# Nanobody mutations against the Mycoplasma ATP synthase epsilon chain

The target is the Mycoplasma ATP synthase epsilon chain: MTEDKNRTHLKIITPEGIFYDQPVSIVTVKTSEGYIGLQKGRVPIVGSIEISPLIIGTKGQDNYMDCAIAGGLLYADKDTVTIITDAVEEKSKIDINRAANEKLKAEKALKAQKDAAEILKLKFSLQKAINRINVGNR

The starting nanobody binder, numbered sequentially rather than by an antibody scheme, is: DVQLQASGGGSVQAGGSLRLSCVASQNISSFVAMGWYRQVPGSQRERVALILGGYKLLAGSVEGRFTISRDNAKNSIYLQMNNLKPEDSAVYYCRAYDDGMYWGQGTQVTVSS

Computed backbone of the complex, before any changes:
């Protein structure tokens, strides 16, 4: 009873479908204004999520997850948190070796690239790979 | 599986207006979000407008000129584009978020000076 009263409903949507759809005690994510914790009773907020760790719940709880998220959109209110993202991975499913290779590829490609649009794509790929390595090593 | 049909593109002079429509194959009342993206050749698609959690989000470059609306009875969203500029020329895509992410086909908008 008291745990349900202190929970917000988290839904995370990806191109592959619903990644998460459960009540949780807190969601911790990075926005342009820094890290925030989203709990029940939140004044409504809409914004962007940076490439960052995403912490679902509290360590020790049965619905806890430590994730890498590749940016996205956030909506939260007093009862819900909705995240729309192109990519999110739970820590244990991250292929750290592949992420390290993606980091190396992006770093090498950035040294040779001169086109502004391609540079932005490569910087995004680099940031994503770094985040996945950091989360995977925690 | 959600199918999205976008229409309303065309050619206009700078300062003109166009209205884009996107009709979904399913009832949109339960959709998480719907909106419009645009793409010029050689660039990634960029968000133009989105309805999310009752909020209407507009890109800064179109704020005050574009309006997004939703009509659940017609399973449709609309993008009203006023005071169009040459830099608004792009292929416009409808997007929906439900149990996944879905794209419509593009509709070309061309603004001549």

All structures and outcomes here are computed predictions, and none has been checked by experiment.

## Round 1: Met101→Gln

Does Met101→Gln disrupt the binder's association with the target? Yes, association is predicted to be severely disrupted, so the starting design remains the current lead.

In the binder's CDR3 loop, Met101 rests against target Ile13, Thr14, Pro15, Ile84 and Thr85. The glutamine variant has no reliable pose. Although similar in length, glutamine ends in a polar amide that probably suits this largely nonpolar patch poorly.

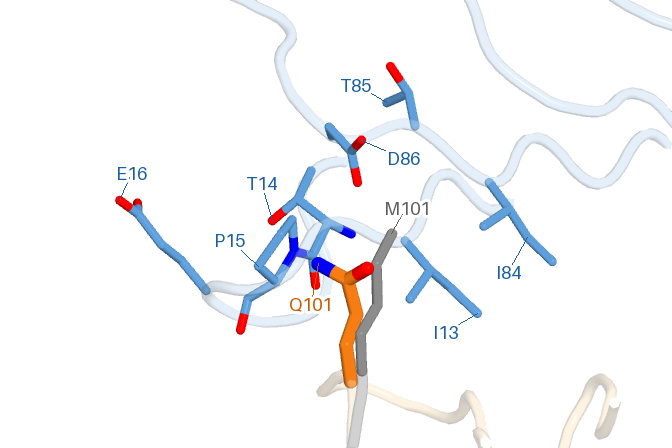
Met101→Gln is overlaid on the earlier pose near target Ile13, Pro15 and Ile84, with the old side chain gray, the new one orange and target residues blue. Here and below, any dashes link polar atoms that lie close in one sampled model; some don't hold up in repeat predictions, and the text doesn't count them.

## Round 2: Asp99→Leu

Does Asp99→Leu improve or worsen binding? It worsens predicted binding greatly.

Asp99 in CDR3 only grazes target Gly17 and Ile18. Leucine might seem a natural partner for isoleucine, yet the variant cannot be placed with confidence. Such light contacts do not explain the loss; aspartate may help shape the loop.

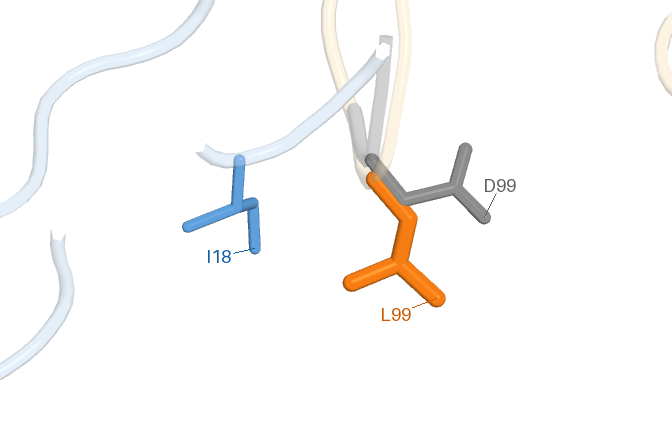
Asp99→Leu is shown with target Ile18.

## Round 3: Arg95→Tyr and Tyr97→Phe

What is the expected outcome of Arg95→Tyr with Tyr97→Phe? Binding is likely to be heavily impaired relative to the current lead.

In CDR3, Arg95 lightly touches target Asp86, while Tyr97 lies against target Ile84. The pair removes a positive charge near an acid and a hydroxyl from a ring, and no dependable pose emerges. This round cannot separate the two effects.

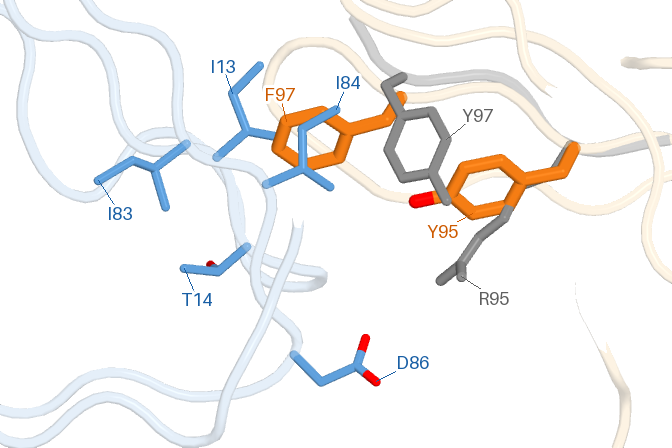
Arg95→Tyr and Tyr97→Phe are overlaid on the earlier pose near target Ile13, Ile84 and Asp86.

## Round 4: Met101→Arg

How would Met101→Arg change engagement with the target? It is predicted to weaken engagement sharply.

Methionine's packing around target Ile13, Pro15 and Ile84 gives way to an uncertain pose. Target Asp86 is nearby, but the cost of putting a charge against nonpolar side chains plausibly outweighs any attraction.

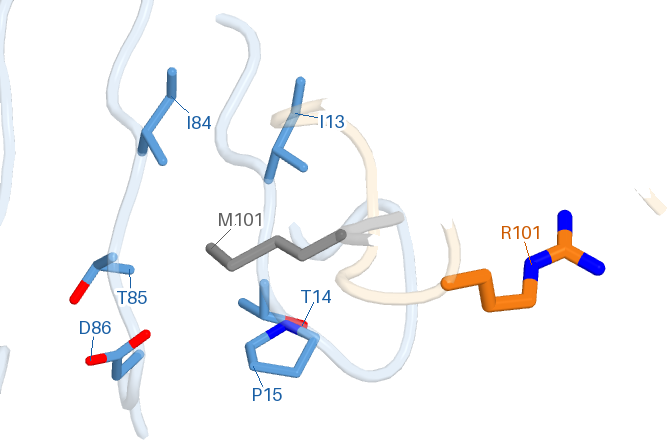
Met101→Arg is overlaid on the earlier pose near target Ile13, Pro15, Ile84 and Asp86.

## Round 5: Tyr97→Gln

Where does Tyr97→Gln stand relative to the current lead? It falls far behind in predicted binding.

The binder loses the ring that covers target Ile84, and its placement becomes unreliable. A flexible amide is probably a poor substitute for that broad, nonpolar face.

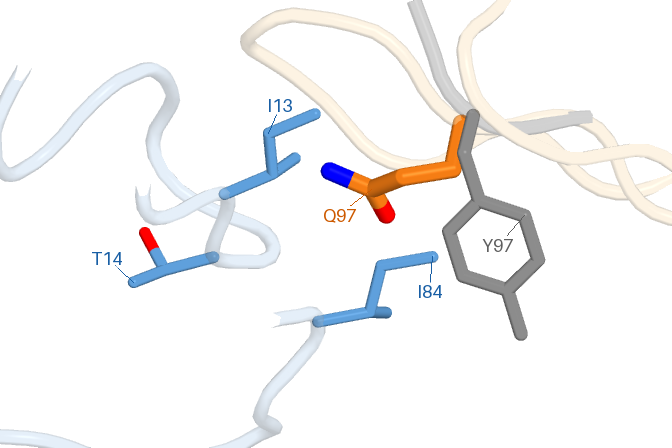
Tyr97→Gln is overlaid on the earlier pose near target Ile13, Thr14 and Ile84.

## Round 6: Leu52→Ile and Gly53→Phe

What happens to binding if we go with Leu52→Ile and Gly53→Phe? Predicted binding gets weaker.

In CDR2, Ile52 keeps leucine's contact with target Tyr75. Phe53 presses on target Tyr75 and Thr82, where glycine only brushed Tyr75, and binder Asp99 gains a salt bridge to target Lys11. These added contacts leave the decline unexplained, and neither mutation can be singled out.

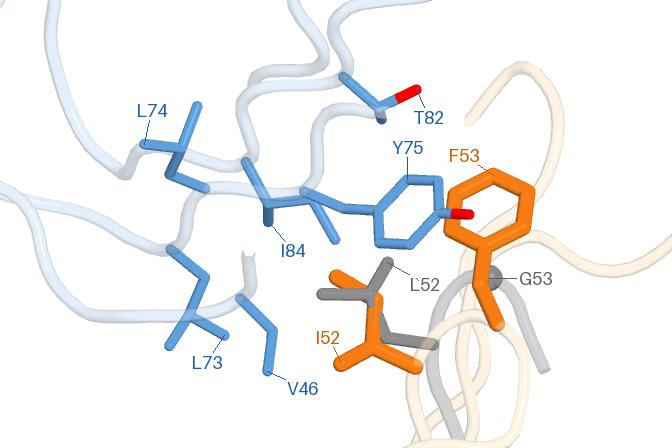
Leu52→Ile and Gly53→Phe are shown with target Leu73, Tyr75 and Thr82.

## Round 7: Leu50→Phe

Does Leu50→Phe disrupt association with the target? Yes, the predicted disruption is large.

Leu50 in CDR2 just reaches target Leu73. Phenylalanine packs against both Leu73 and Ile84 of the target, but the binder shifts and its CDR1 residue Val32 leaves target Ile13. The ring seems to gain local contact at the expense of the overall fit.

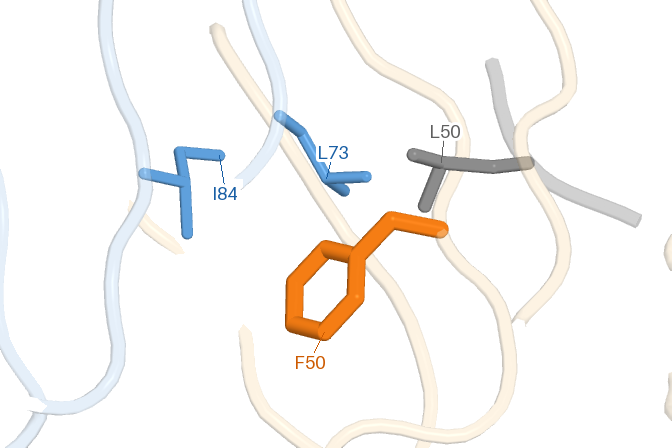
Leu50→Phe is shown with target Leu73 and Ile84.

## Round 8: Gly100→Phe

Is binding better or worse with Gly100→Phe? It is predicted to be worse.

Gly100 in CDR3 skims target Ile13, Thr14 and Gly17. Phenylalanine settles against Gly17, and binder Asp99 again forms a salt bridge with target Lys11. Glycine may permit a close approach or backbone shape that these contacts cannot make up for.

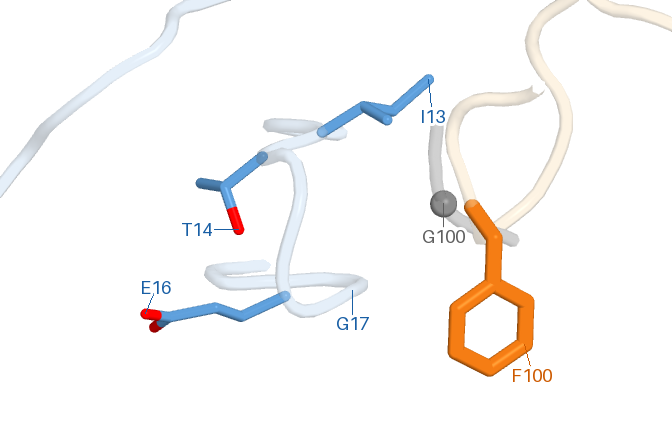
Gly100→Phe is shown with target Ile13, Thr14 and Gly17.

## Round 9: Gly53→Lys and Tyr97→Phe

What should we expect from Gly53→Lys with Tyr97→Phe? Binding is likely improved, and this variant becomes the current lead.

Lys53 turns glycine's glancing touch on target Tyr75 into packing, as lysine's long hydrocarbon stem can do against a ring. Phe97 retains the contact with target Ile84, which binder Val32 now also reaches. Neither mutation can take sole credit. Since Phe97 is accommodated here, suspicion for round 3 leans toward Arg95→Tyr, although the backgrounds differ.

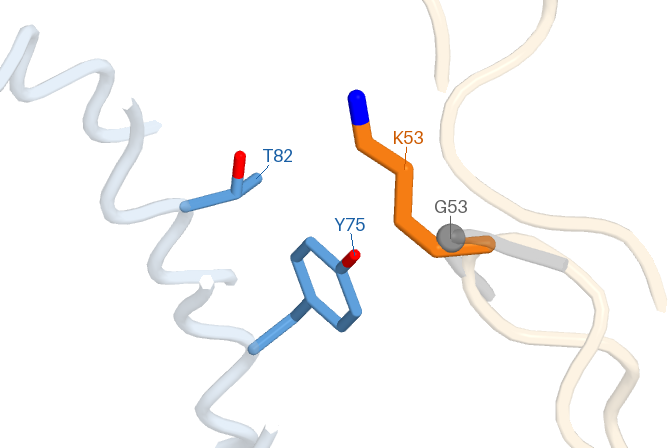
Gly53→Lys is shown with target Tyr75 and Thr82.

## Round 10: Leu50→Thr and Asp99→Pro

How would Leu50→Thr with Asp99→Pro alter engagement? In the model, engagement weakens greatly.

Thr50 sits more firmly on target Leu73 than leucine does, while Pro99 gives up the light touch on target Gly17 and Ile18. The pose moves, bringing binder Leu52 onto target Leu73 and Ile84, and binder Leu57 onto Leu73. Meanwhile, binder Val32 loses target Ile13 and Ile84, and framework Arg47 loses target Leu73. Either mutation could drive this rearrangement.

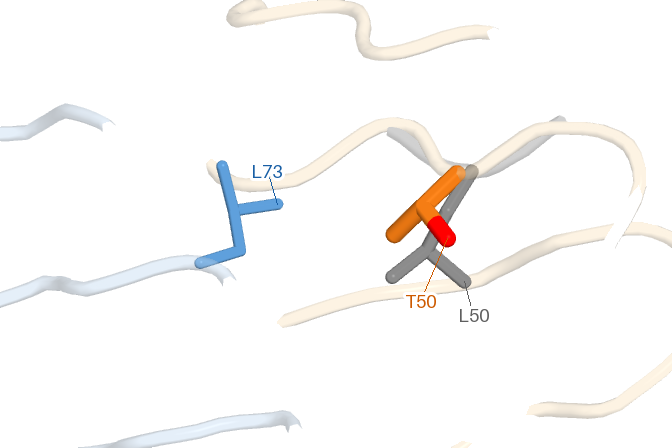
Leu50→Thr is shown with target Leu73, with the old binder overlaid on the new pose.

## Round 11: Ala33→Ile and Phe97→Ile

Where do Ala33→Ile and Phe97→Ile leave the design? They put it far behind the current lead in predicted binding.

Both positions face target Ile84, with Ala33 in CDR1 at the edge of contact and Phe97 packed against it. The variant finds no trustworthy pose. Crowding at 33, loss of the flat ring at 97, or both could be responsible.

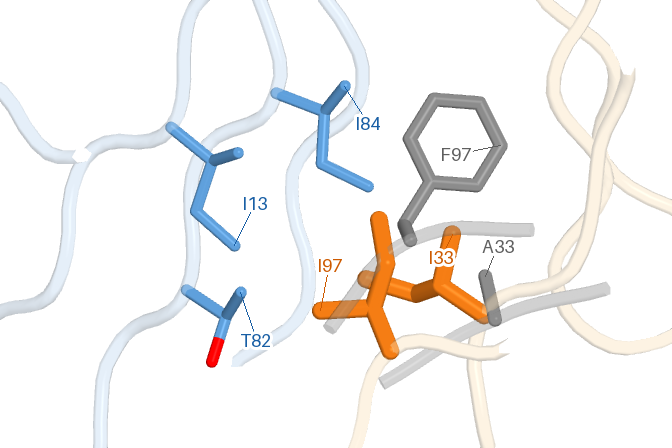
Ala33→Ile and Phe97→Ile are shown with target Ile13, Thr82 and Ile84.

## Round 12: Met101→Gln

What happens if we try Met101→Gln on the current lead, which carries Lys53 and Phe97? Predicted binding gets much weaker.

Gln101 leaves methionine's patch, hydrogen-bonding to the backbone of target Glu16 and resting on target Gly17. The binder shifts, and its Arg47 trades target Leu73 for a salt bridge with target Asp86. Binder Leu52 and Tyr55 gain contacts, but binder Val32 loses target Ile13 and Ile84. The new polar bonds apparently cannot replace the nonpolar packing.

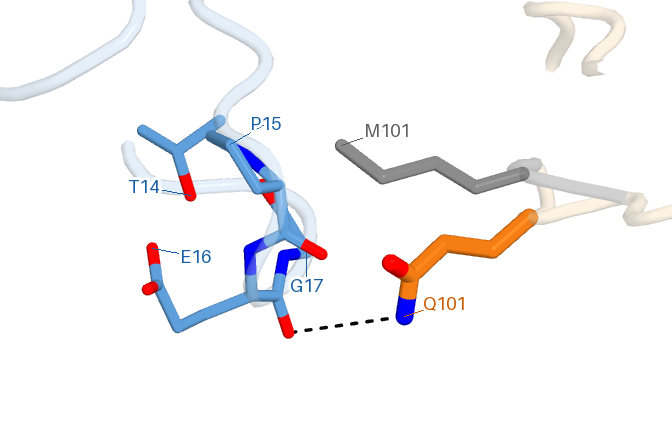
Met101→Gln is shown with target Pro15, Glu16 and Gly17, with the old binder overlaid on the new pose.

## Round 13: Met101→His

Does Met101→His disrupt association? Yes, association is expected to suffer badly.

Histidine also abandons methionine's patch for target Gly17. In the altered pose, binder Arg47 pairs with target Asp86, while binder Leu50 and Leu52 take its place on target Leu73. Binder Val32 loses target Ile13, and binder Tyr55 loses target Tyr75. Like the other polar replacements, histidine seems unable to anchor CDR3.

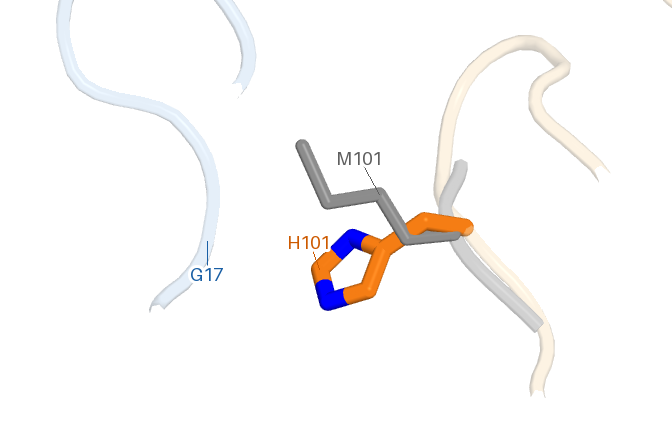
Met101→His is shown with target Gly17, with the old binder overlaid on the new pose.

## Round 14: Lys53→Leu

Does Lys53→Leu help or harm binding? It harms predicted binding severely.

Lys53 lies against target Tyr75, whereas the leucine variant has no convincing pose. Hydrophobicity alone is evidently insufficient. Lysine's unbranched stem and water-friendly tip may fit better, though the starting design holds a pose with glycine here.

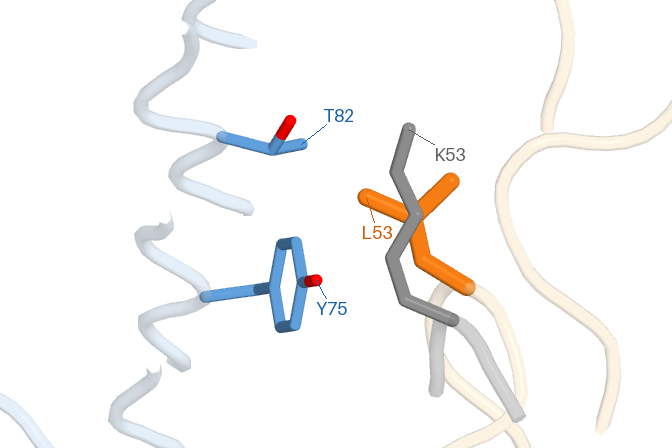
Lys53→Leu is shown with target Tyr75 and Thr82.

## Round 15: Gly100→Thr

What outcome is expected for Gly100→Thr? Binding is likely to be far poorer than the current lead's.

Where glycine skims the target, threonine hydrogen-bonds to the backbone of target Pro15. Binder Leu50 gains packing on target Leu73, and binder Asp99 bridges to target Lys11. These gains do not account for the result; a branched side chain may strain the loop.

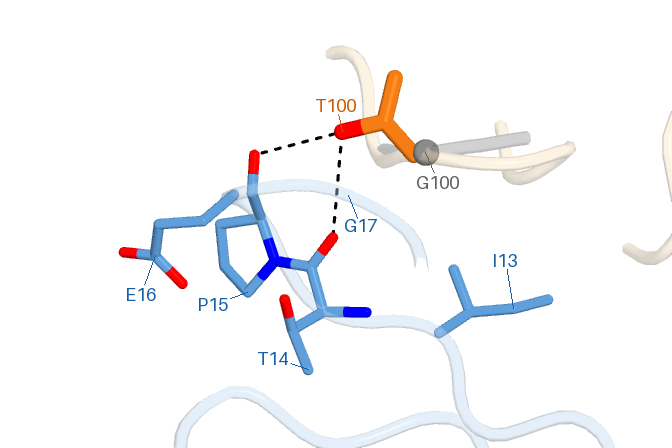
Gly100→Thr is shown with target Thr14, Pro15 and Gly17.

## Round 16: Asp98→Tyr

How would Asp98→Tyr change engagement? It strengthens predicted engagement, and Tyr98 joins Lys53 and Phe97 in the current lead.

This CDR3 position makes only marginal contact with target Ile13, before and after, so contacts do not explain the gain. Removing a negative charge or steadying the loop might contribute.

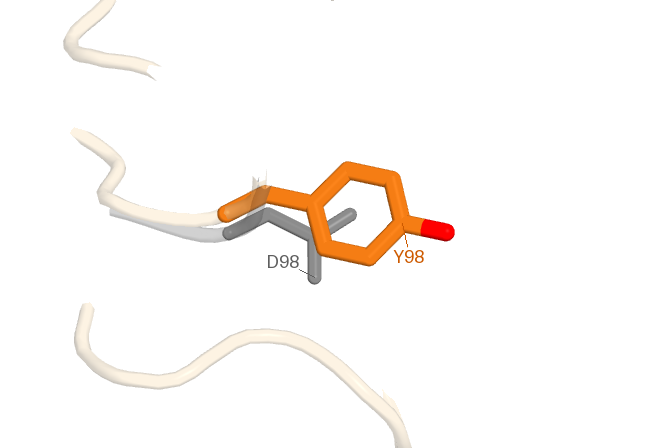
Asp98→Tyr is shown with no target residue close enough to be drawn.

## Round 17: Gly100→Val

Where does Gly100→Val stand against the current lead? It trails far behind in predicted binding.

Valine packs on target Pro15 in place of glycine's light contacts. Binder Met101 gains a contact with target Ile84, while binder Val32 loses one with target Thr82. With aromatic, polar and aliphatic replacements all faring worse, the loop probably depends on glycine's small size or backbone freedom.

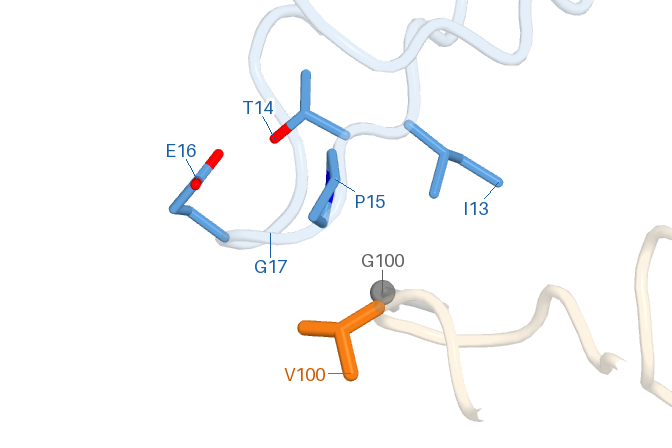
Gly100→Val is shown with target Ile13, Pro15 and Gly17.

## Round 18: Tyr55→Val

What happens to binding with Tyr55→Val? Predicted binding improves, and the mutation is carried forward.

At this CDR2 position, valine touches target Val46 and Tyr75 just as tyrosine does. The unchanged partners offer no clear explanation, but a compact side chain may cover this nonpolar spot more economically.

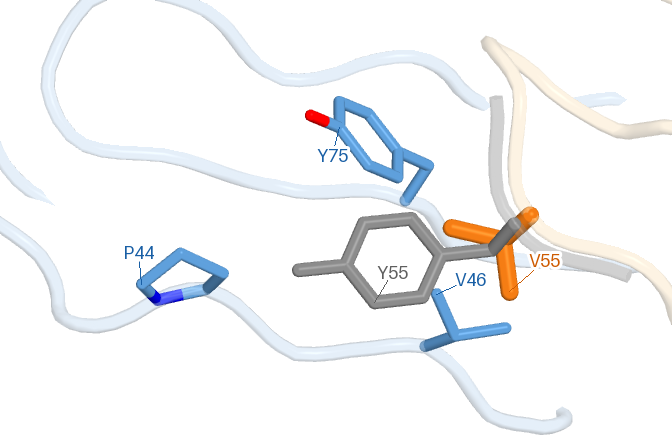
Tyr55→Val is shown with target Pro44, Val46 and Tyr75.

## What the predictions favor

The best design combines Gly53→Lys, Tyr55→Val, Tyr97→Phe and Asp98→Tyr. It has a confidently modelled interface and far better predicted binding than the start.

Its sequence is: DVQLQASGGGSVQAGGSLRLSCVASQNISSFVAMGWYRQVPGSQRERVALILKGVKLLAGSVEGRFTISRDNAKNSIYLQMNNLKPEDSAVYYCRAFYDGMYWGQGTQVTVSS

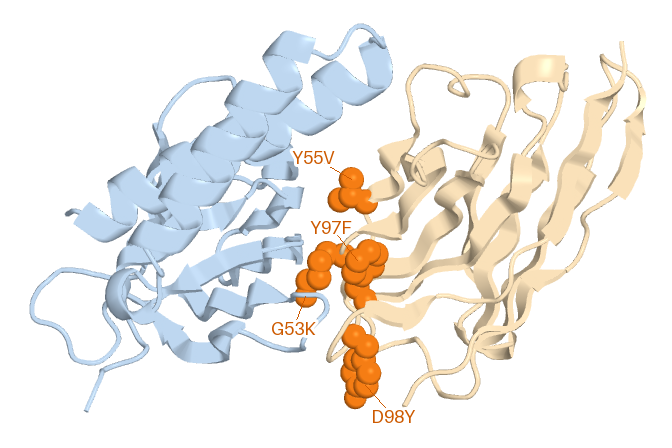
The final complex shows the target in pale blue, the binder in pale orange and side chains that differ from the start as orange spheres.

The predictions favor mostly nonpolar packing across the target's strands and adjoining loop. On the binder, that means methionine at 101 against target Ile13, Thr14 and Pro15, an aromatic ring at 97 against target Ile84, and Val32 touching both isoleucines. In CDR2, Leu52, Lys53 and Val55 gather around target Tyr75, while Val55 and Leu57 cover target Val46. Framework Arg47 and Gln44 contact target Leu73 and Lys121, respectively, though neither is varied here.

The models also prefer binder Gly100, Leu50, Tyr98 and Asp99, the last finally resting on target Ile18. They disfavor polar or charged replacements at 101, leucine at 53 or 99, added bulk at 50 or 100, and loss of the ring at 97. An extra hydrogen bond or salt bridge is no assurance of better predicted binding, especially when the binder shifts and Val32 leaves target Ile13.